The target is the ribosomal silencing factor RsfS from Clostridiaceae, and the sequence used here may cover a single domain of it. The binding site takes in the face of a beta sheet, a neighbouring helical stretch and nearby loops, and it mixes aromatic and aliphatic side chains with several acidic ones.

Target sequence: METKQSIDHLMKEIVNHIEEKQGDETVVLNLQDISSMCDYFIISSASSERQLKSIADEIRDGLEEKNIFPNHVEGMREARWILLDYGDIVIHLFLKEDREYYGLETIWKDAPVVNIDTL

The binder is a nanobody (VHH) with this starting sequence: QVQLVESGGGMVQPGGSLRLSCAASGFTFGISFMSWVRRAPGKGPEWVSDILGAISFAWYADSVKGRFTISRDNAKNTLYLQMNSLKPEDTALYYCARVSSPSWGEYDHWGQGTQVTVSS

In silico complex, binder last:
């Protein structure tokens, strides 16, 4: 049984991996009361395709050490929008220049923002 | 003017397959969040599947997982629903819808629907 503390710990670990690779403007959105798609979005960005891939690889490698694998990975080749689907948590990594154009946060503007410090 | 036009419905026997299409015009389709929604006789709308815009990532209702596949061709402004292993319970009018908010039931445009009838 997954608990809130278990999910919070996993989210904090993912955010730490993103920050280790200098991900920019990292945001966590709580979707639990809004969508059945997943429980949380983690959104971040990078200044280059190489950096963006490095963030994605850091997350995947770190979670693999804990025997946690994604259900889906999309966008790795072009590295403008990379999606890592871990079920209850879906991670969105954007090339910084394209983040606003894709409008993900605008569509989800009503989702509560999670205070990362409380994780 | 935003237009969504569904096609590809018809009559099919249980176990059969159909592919629905939705032609979109009048908006930037390639970044729009799109849905398939169905309405069975005597029932309200039931969500079937969602797909993200610029990246093809999709979610499904439990009743259709493993049988239905949503997809899109952004170059052709077309949304698809591949329906396999059809059951009589899948009989419904199927709508293509543009999502205005990711909350349940918040669509700002609908097509007119295409009828799918599954009977032996």
């Amino acid at each position: 049984m997954e608990t809130k503390q278990s999910i919070d710990h996993l989210m904090k670990e993912i955010v730490n991996h993103i920050e280790e690779k200098q991900g920019d403007e990292t945001v966590v959105l709580n979707l639990q009361d809004i969508s059945s798609m997943c429980d949380y979005f983690i959104i971040s960005s990078a200044s280059s395709e190489r950096q963006l891939k490095s963030i994605a690889d850091e997350i995947r490698d770190g979670l693999e050490e804990k025997n946690i694998f994604p259900n889906h990975v999309e966008g790795m080749r072009e590295a403008r929008w990379i999606l890592l689907d871990y079920g209850d948590i879906v991670i969105h990594l954007f090339l910084k220049e394209d983040r606003e154009y894709y409008g993900l946060e605008t569509i989800w503007k009503d989702a509560p923002v999670v205070n990362i410090d409380t994780l | 003017q935003v237009q969504l036009v569904e096609s590809g419905g018809g009559m099919v026997q249980p176990g059969g397959s159909l592919r629905l299409s939705c032609a979109a015009s009048g908006f930037t389709f390639g970044i729009s969040f799109m849905s398939w929604v169905r309405r069975a006789p005597g029932k309200g709308p039931e969500w079937v599947s969602d797909i993200l815009g610029a990246i093809s990532f999709a979610w499904y209702a439990d009743s259709v997982k493993g049988r239905f596949t949503i997809s899109r061709d952004n170059a052709k402004n077309t949304l698809y629903l591949q329906m396999n292993s059809l059951k009589p319970e899948d009989t419904a009018l199927y709508y293509c819808a543009r999502v205005s908010s990711p909350s349940w039931g918040e669509y700002d445009h609908w097509g007119q629907g295409t009828q799918v009838t599954v009977s032996s």

Residues are numbered sequentially along each chain, without an antibody numbering scheme. Every structure and outcome below reflects how a structure prediction model sees the interface, and none comes from an experiment.

In the starting design, CDR2 lies against the target's sheet. Its Leu52, Ala54 and Ile55 gather around target Trp81, while Phe57 rests on target His72, Leu83 and Asp85. Binder Trp59 lies against target Met37 and hydrogen bonds to its backbone. From CDR1, Ile31 meets target Tyr101. From CDR3, Pro102 sits on target Ile107 and Trp108, and Ser103 on target Ile34. Each trial makes one mutation in the parent sequence, meaning the best binder so far, and is compared with it.

Trial 1 makes I55T in CDR2, and the modelled interface deteriorates. Binder Ile55 nestles against target Glu74, Trp81 and Leu83, whereas the threonine variant cannot be placed on the target with confidence. Threonine keeps the branched shape but is smaller and carries a hydroxyl, which probably suits the nonpolar surfaces of Trp81 and Leu83 poorly. The parent sequence keeps isoleucine.

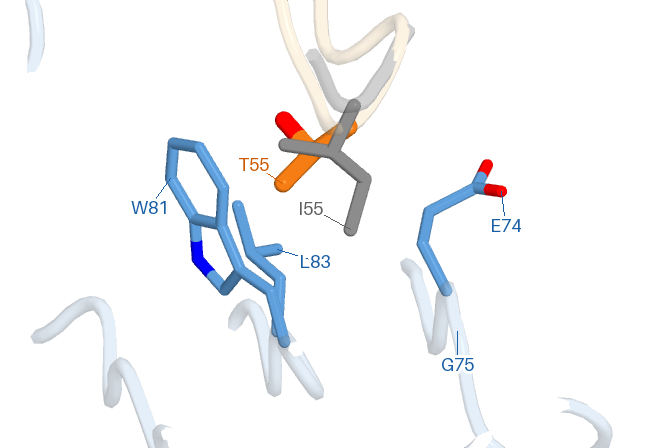
I55T overlaid on the parent's pose, with the old side chain in gray, the new one in orange and target Glu74, Gly75, Trp81 and Leu83 in blue. Throughout, dashed lines are the polar contacts of just the one model drawn; the text counts only contacts that most of the models share.

In trial 2, F33L in CDR1 is predicted to stabilize the complex. Binder Phe33 has no consistent contact with the target, but leucine reaches target Ile107, and binder Trp59 picks up a contact with target Trp108. A smaller, more adaptable hydrophobic side chain may let this part of the binder settle closer to the helix. F33L becomes part of the parent sequence.

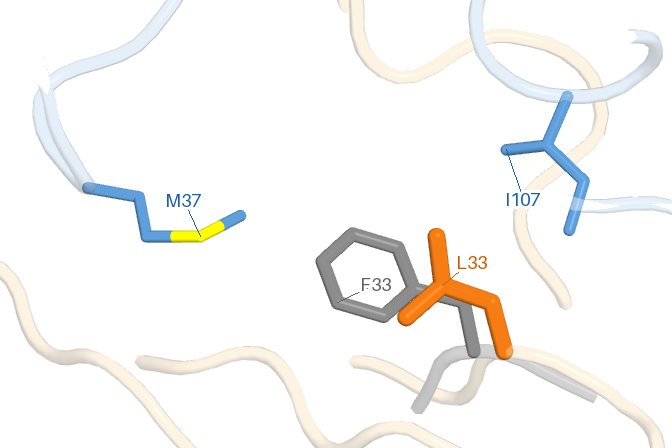
F33L with target Met37 and Ile107.

Trial 3 introduces W104R in CDR3, and the modelled interaction gets stronger. The tryptophan lies against target Asp110 without complementing its charge, while arginine forms a salt bridge with it. The contact between binder Leu33 and target Ile107 drops out, but the charge pair appears to outweigh that loss. The parent sequence now carries F33L and W104R.

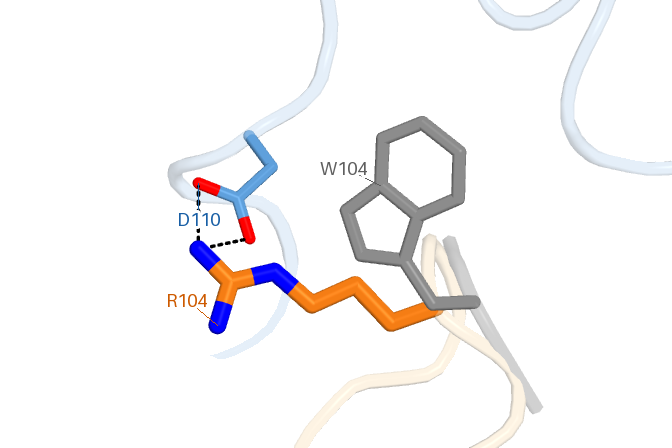
W104R beside target Asp110.

With S56G in CDR2, trial 4 leaves the modelled interface about as good as before. Binder Ser56 only grazes target Glu74, and glycine has no lasting contact at all. Elsewhere, binder Leu33 regains target Ile107. The serine side chain seems to contribute little, and the mutation is not carried forward.

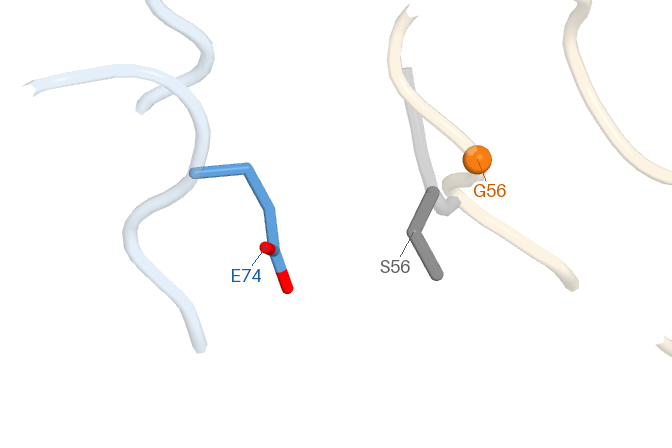
S56G near target Glu74.

Trial 5, I55A, is predicted to destabilize the complex severely. Isoleucine's contacts with target Glu74, Trp81 and Leu83 give way to a prediction with no reliable binding arrangement. Alanine removes more of the side chain than threonine does and fares worse, which suggests that filling the space over the sheet matters. Ile55 stays.

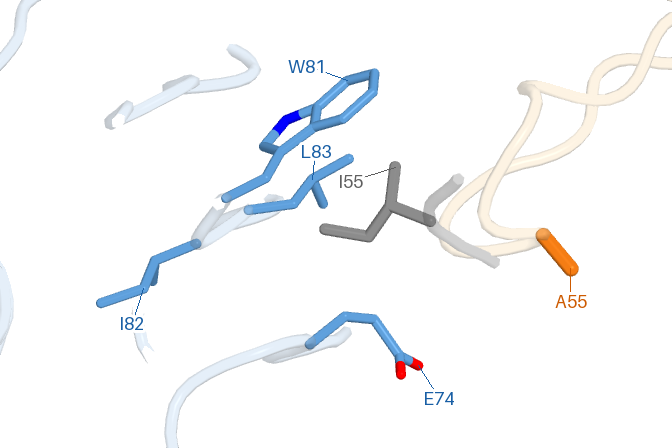
I55A overlaid on the parent's pose, with target Glu74, Trp81, Ile82 and Leu83.

Trial 6 tests L52W in CDR2, and the modelled interaction gets much weaker. Binder Leu52 leans on target Trp81, but with tryptophan in its place the binder's position becomes uncertain. Both side chains are hydrophobic, so the likely problem is size: a rigid double ring may not fit in the middle of the interface. The parent sequence retains leucine.

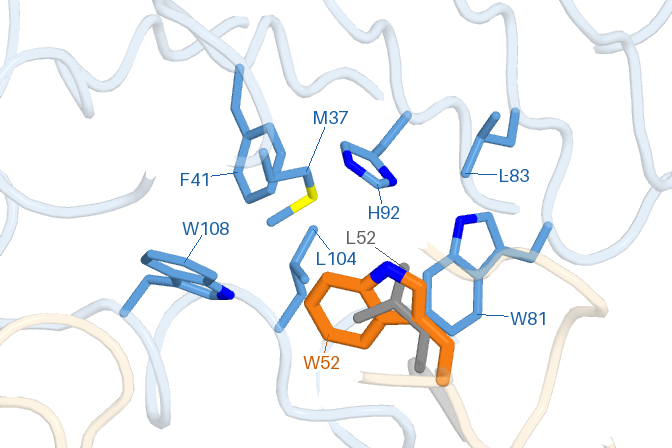
L52W among target Met37, Phe41, Trp81, Leu83, His92, Leu104 and Trp108.

In trial 7, I55V makes no appreciable difference to the predicted stability of the complex. Valine touches the same target residues as isoleucine, namely Glu74, Trp81 and Leu83. It has nearly the shape of threonine, with a methyl in place of the hydroxyl, so the contrast with trial 1 points to a need for nonpolar character as well as adequate size. With nothing gained, the parent sequence is unchanged.

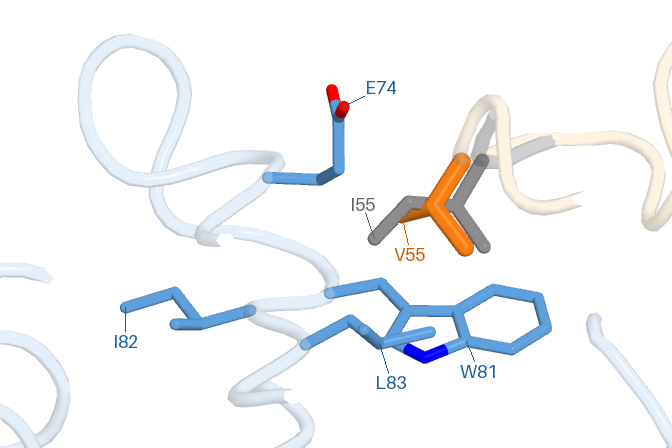
I55V against target Glu74, Trp81, Ile82 and Leu83.

Trial 8 makes A54F in CDR2, and the modelled interface deteriorates. Phenylalanine contacts target Trp81 and Tyr102 just as alanine does, but binder Leu52 loses its hold on Trp81. The ring finds no new partner and may push its neighbour away from the target, so an aromatic patch does not necessarily welcome another aromatic. Alanine is kept.

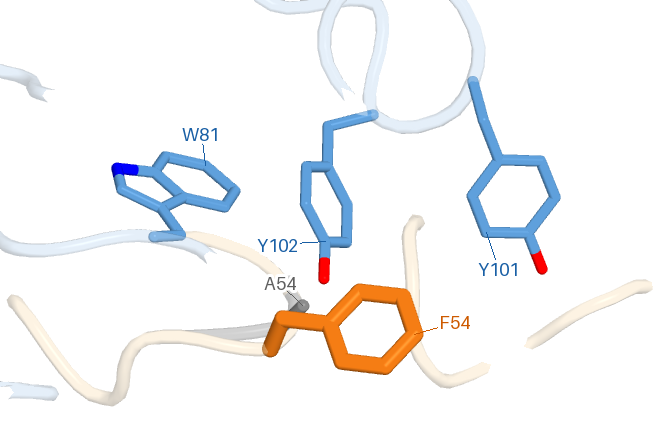
A54F with target Trp81, Tyr101 and Tyr102.

T28D in CDR1, the mutation in trial 9, leaves the modelled interaction essentially as strong as it was. Binder Thr28 brushes target Tyr101, and aspartate turns that into a hydrogen bond. Near the edge of an interface, such a bond may do little more than replace the ones both groups would make with water. The parent sequence keeps threonine.

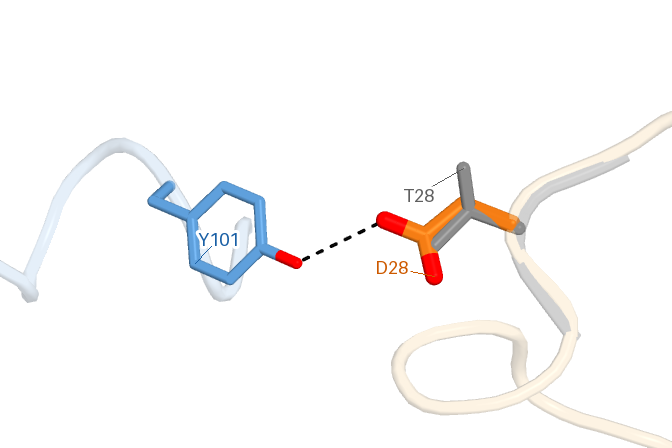
T28D beside target Tyr101.

Trial 10 introduces I55R, and the modelled interface deteriorates sharply. Where isoleucine fits against target Glu74, Trp81 and Leu83, arginine yields no trustworthy placement of the binder. A positive charge could in principle pair with Glu74, but a long, charged side chain is probably a poor match for the hydrophobic surface next to it. The mutation is discarded.

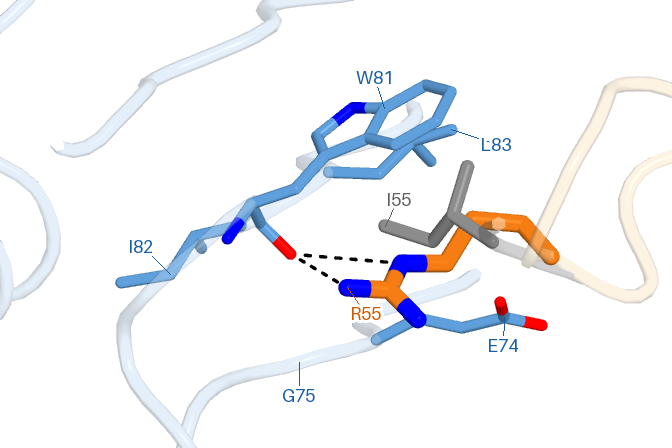
I55R with target Glu74, Gly75, Trp81, Ile82 and Leu83.

In trial 11, P102Y in CDR3 is predicted to destabilize the complex greatly. Binder Pro102 sits on target Ile107 and Trp108, and the tyrosine variant has no well-defined docking position. Proline offers a compact nonpolar ring and also restricts the loop's backbone. Either property could matter, and this mutation cannot separate them. Proline remains in the parent sequence.

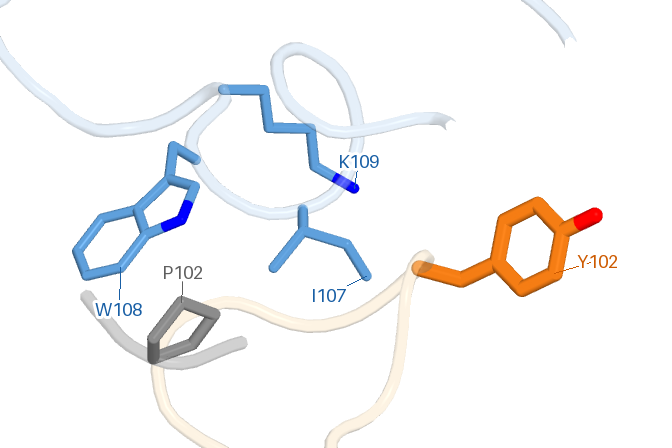
P102Y overlaid on the parent's pose, with target Ile107, Trp108 and Lys109.

Trial 12 tests S100K in CDR3, and the modelled interaction holds steady. Serine and lysine alike make only glancing contact with target Ile107. The added length and charge find no partner and apparently cause no trouble, as expected of a side chain with little part in the interface. The mutation is not adopted.

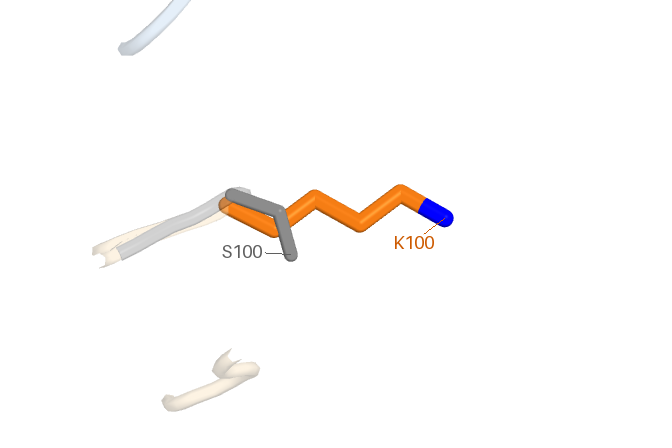
S100K, with no target residue close enough to be drawn.

With S101Y in CDR3, trial 13 makes the modelled interaction weaker. Binder Ser101 only skims target Ile107 and Asp110, whereas tyrosine presses against target Lys109 and Asp110 and hydrogen bonds to the latter. These added contacts do not explain the decline. One possibility is that the larger residue disturbs the loop that positions binder Pro102 and Arg104. Serine stays.

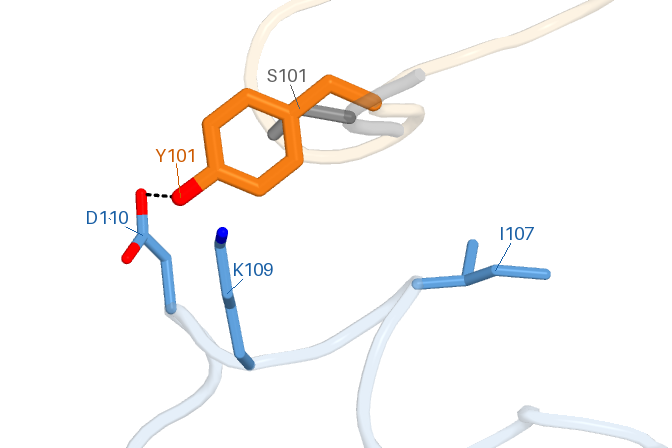
S101Y near target Ile107, Lys109 and Asp110.

Trial 14, T28G, is predicted to destabilize the complex. Threonine's light touch on target Tyr101 disappears with glycine. Since aspartate is tolerated here, threonine itself is not essential. The cost may come from losing that contact altogether, or from the extra flexibility glycine gives CDR1. The parent sequence again keeps Thr28.

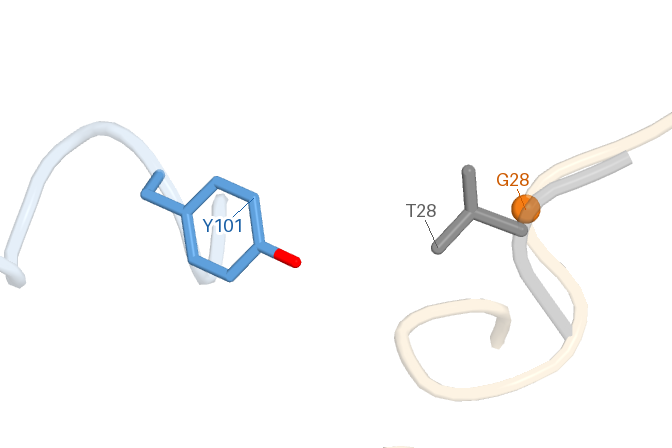
T28G with target Tyr101.

In trial 15, F57Y in CDR2 leaves the modelled interface on a par with the parent's. In the parent sequence, binder Phe57 rests on target Met37, Leu83 and Asp85. Tyrosine preserves these contacts, adds target His72 and forms a hydrogen bond to Asp85. The shared ring probably does most of the work, with the new bond roughly repaying the cost of taking water away from the polar groups. Phenylalanine is retained.

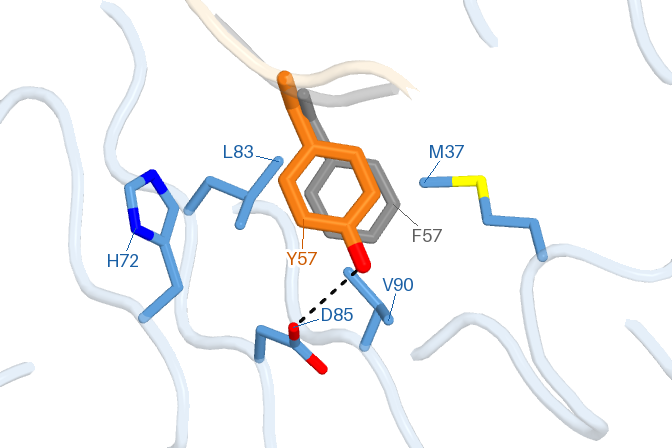
F57Y among target Met37, His72, Leu83, Asp85 and Val90.

Trial 16 makes I55Y, and the modelled interaction gets far weaker. Tyrosine keeps isoleucine's contacts with target Glu74 and Trp81, trades Leu83 for Gly75, and hydrogen bonds to the backbone of Trp81. Elsewhere, binder Leu52 gains target Leu104 and binder Ser103 gains a hydrogen bond to target Asp110, but binder Ala54 loses both target Trp81 and Tyr102. The large ring seems to shift CDR2 out of its close fit, at a cost the new contacts do not cover. The parent sequence is unchanged.

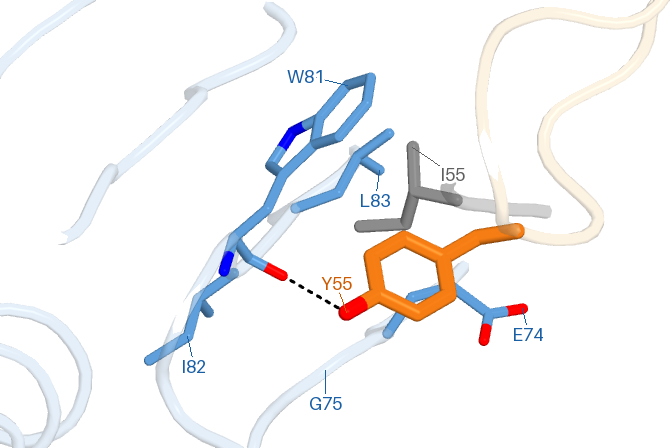
I55Y against target Glu74, Gly75, Trp81, Ile82 and Leu83.

Trial 17 tests S101K, and the modelled interface deteriorates substantially. Like serine, lysine makes only faint contact with target Ile107 and Asp110, and it forms no salt bridge, so the contacts leave the result unexplained. Taken with S101Y, it suggests that this position in CDR3 prefers a small residue, perhaps to preserve the loop's shape. Ser101 is kept.

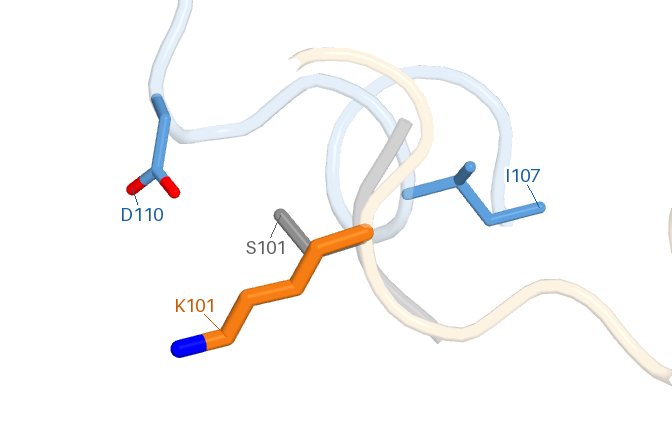
S101K beside target Ile107 and Asp110.

In trial 18, G53I in CDR2 is predicted to stabilize the complex greatly. Neither glycine nor isoleucine makes a consistent contact with the target, and the gains appear at other positions: binder Leu33 engages target Ile107 and Trp108, and binder Leu52 reaches target Leu104. The effect is therefore probably indirect. Isoleucine may stiffen CDR2 or fill space within the binder, presenting the leucines more effectively to the helix. The mutation joins the parent sequence.

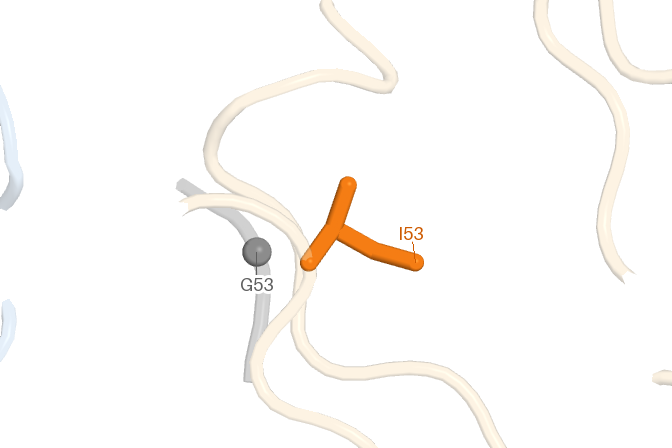
G53I, with no target residue near enough to be shown.

The best design overall carries F33L, G53I and W104R. Its interface is predicted with confidence and is much improved over that of the starting design.

Final sequence: QVQLVESGGGMVQPGGSLRLSCAASGFTFGISLMSWVRRAPGKGPEWVSDILIAISFAWYADSVKGRFTISRDNAKNTLYLQMNSLKPEDTALYYCARVSSPSRGEYDHWGQGTQVTVSS

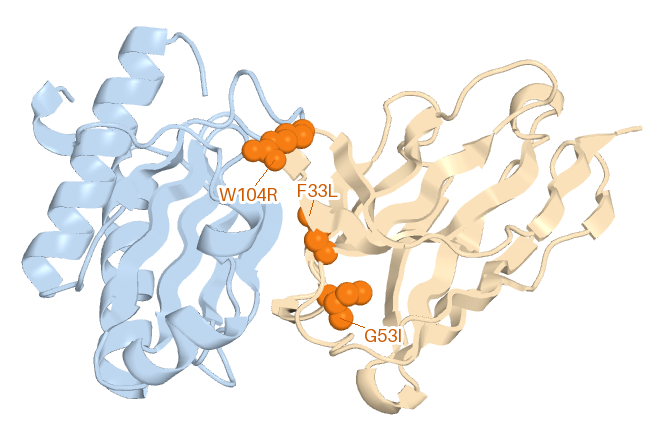
The whole final complex, with the target in pale blue, the binder in pale orange and the side chains changed by F33L, G53I and W104R as orange spheres.

Against this target, the predictions favor a closely fitted hydrophobic surface that spans the sheet and the helix. Over the sheet, binder position 55 needs a branched aliphatic side chain, isoleucine or valine, against target Glu74, Trp81 and Leu83. Position 54 does better with a small residue against target Trp81 and Tyr102, and position 57 takes either phenylalanine or tyrosine over target Met37, Leu83 and Asp85.

Along the helix, the predictions favor leucines at binder positions 33 and 52 and proline at 102, which together cover target Leu104, Ile107 and Trp108, with isoleucine at 53 apparently supporting the fit. Arginine at binder position 104 supplies a salt bridge to target Asp110. Binder Ile31, Trp59 and Ser103 also take part in the interface, though no trial tests alternatives to them.

The changes to avoid, by these predictions, are very small, polar, charged or aromatic residues at binder position 55, bulky aromatics at 52, 54 and 102, large side chains at 101, and glycine at 28 or 53. An added hydrogen bond is not enough to improve the modelled interface in any of these trials, so preserving the nonpolar fit should come first.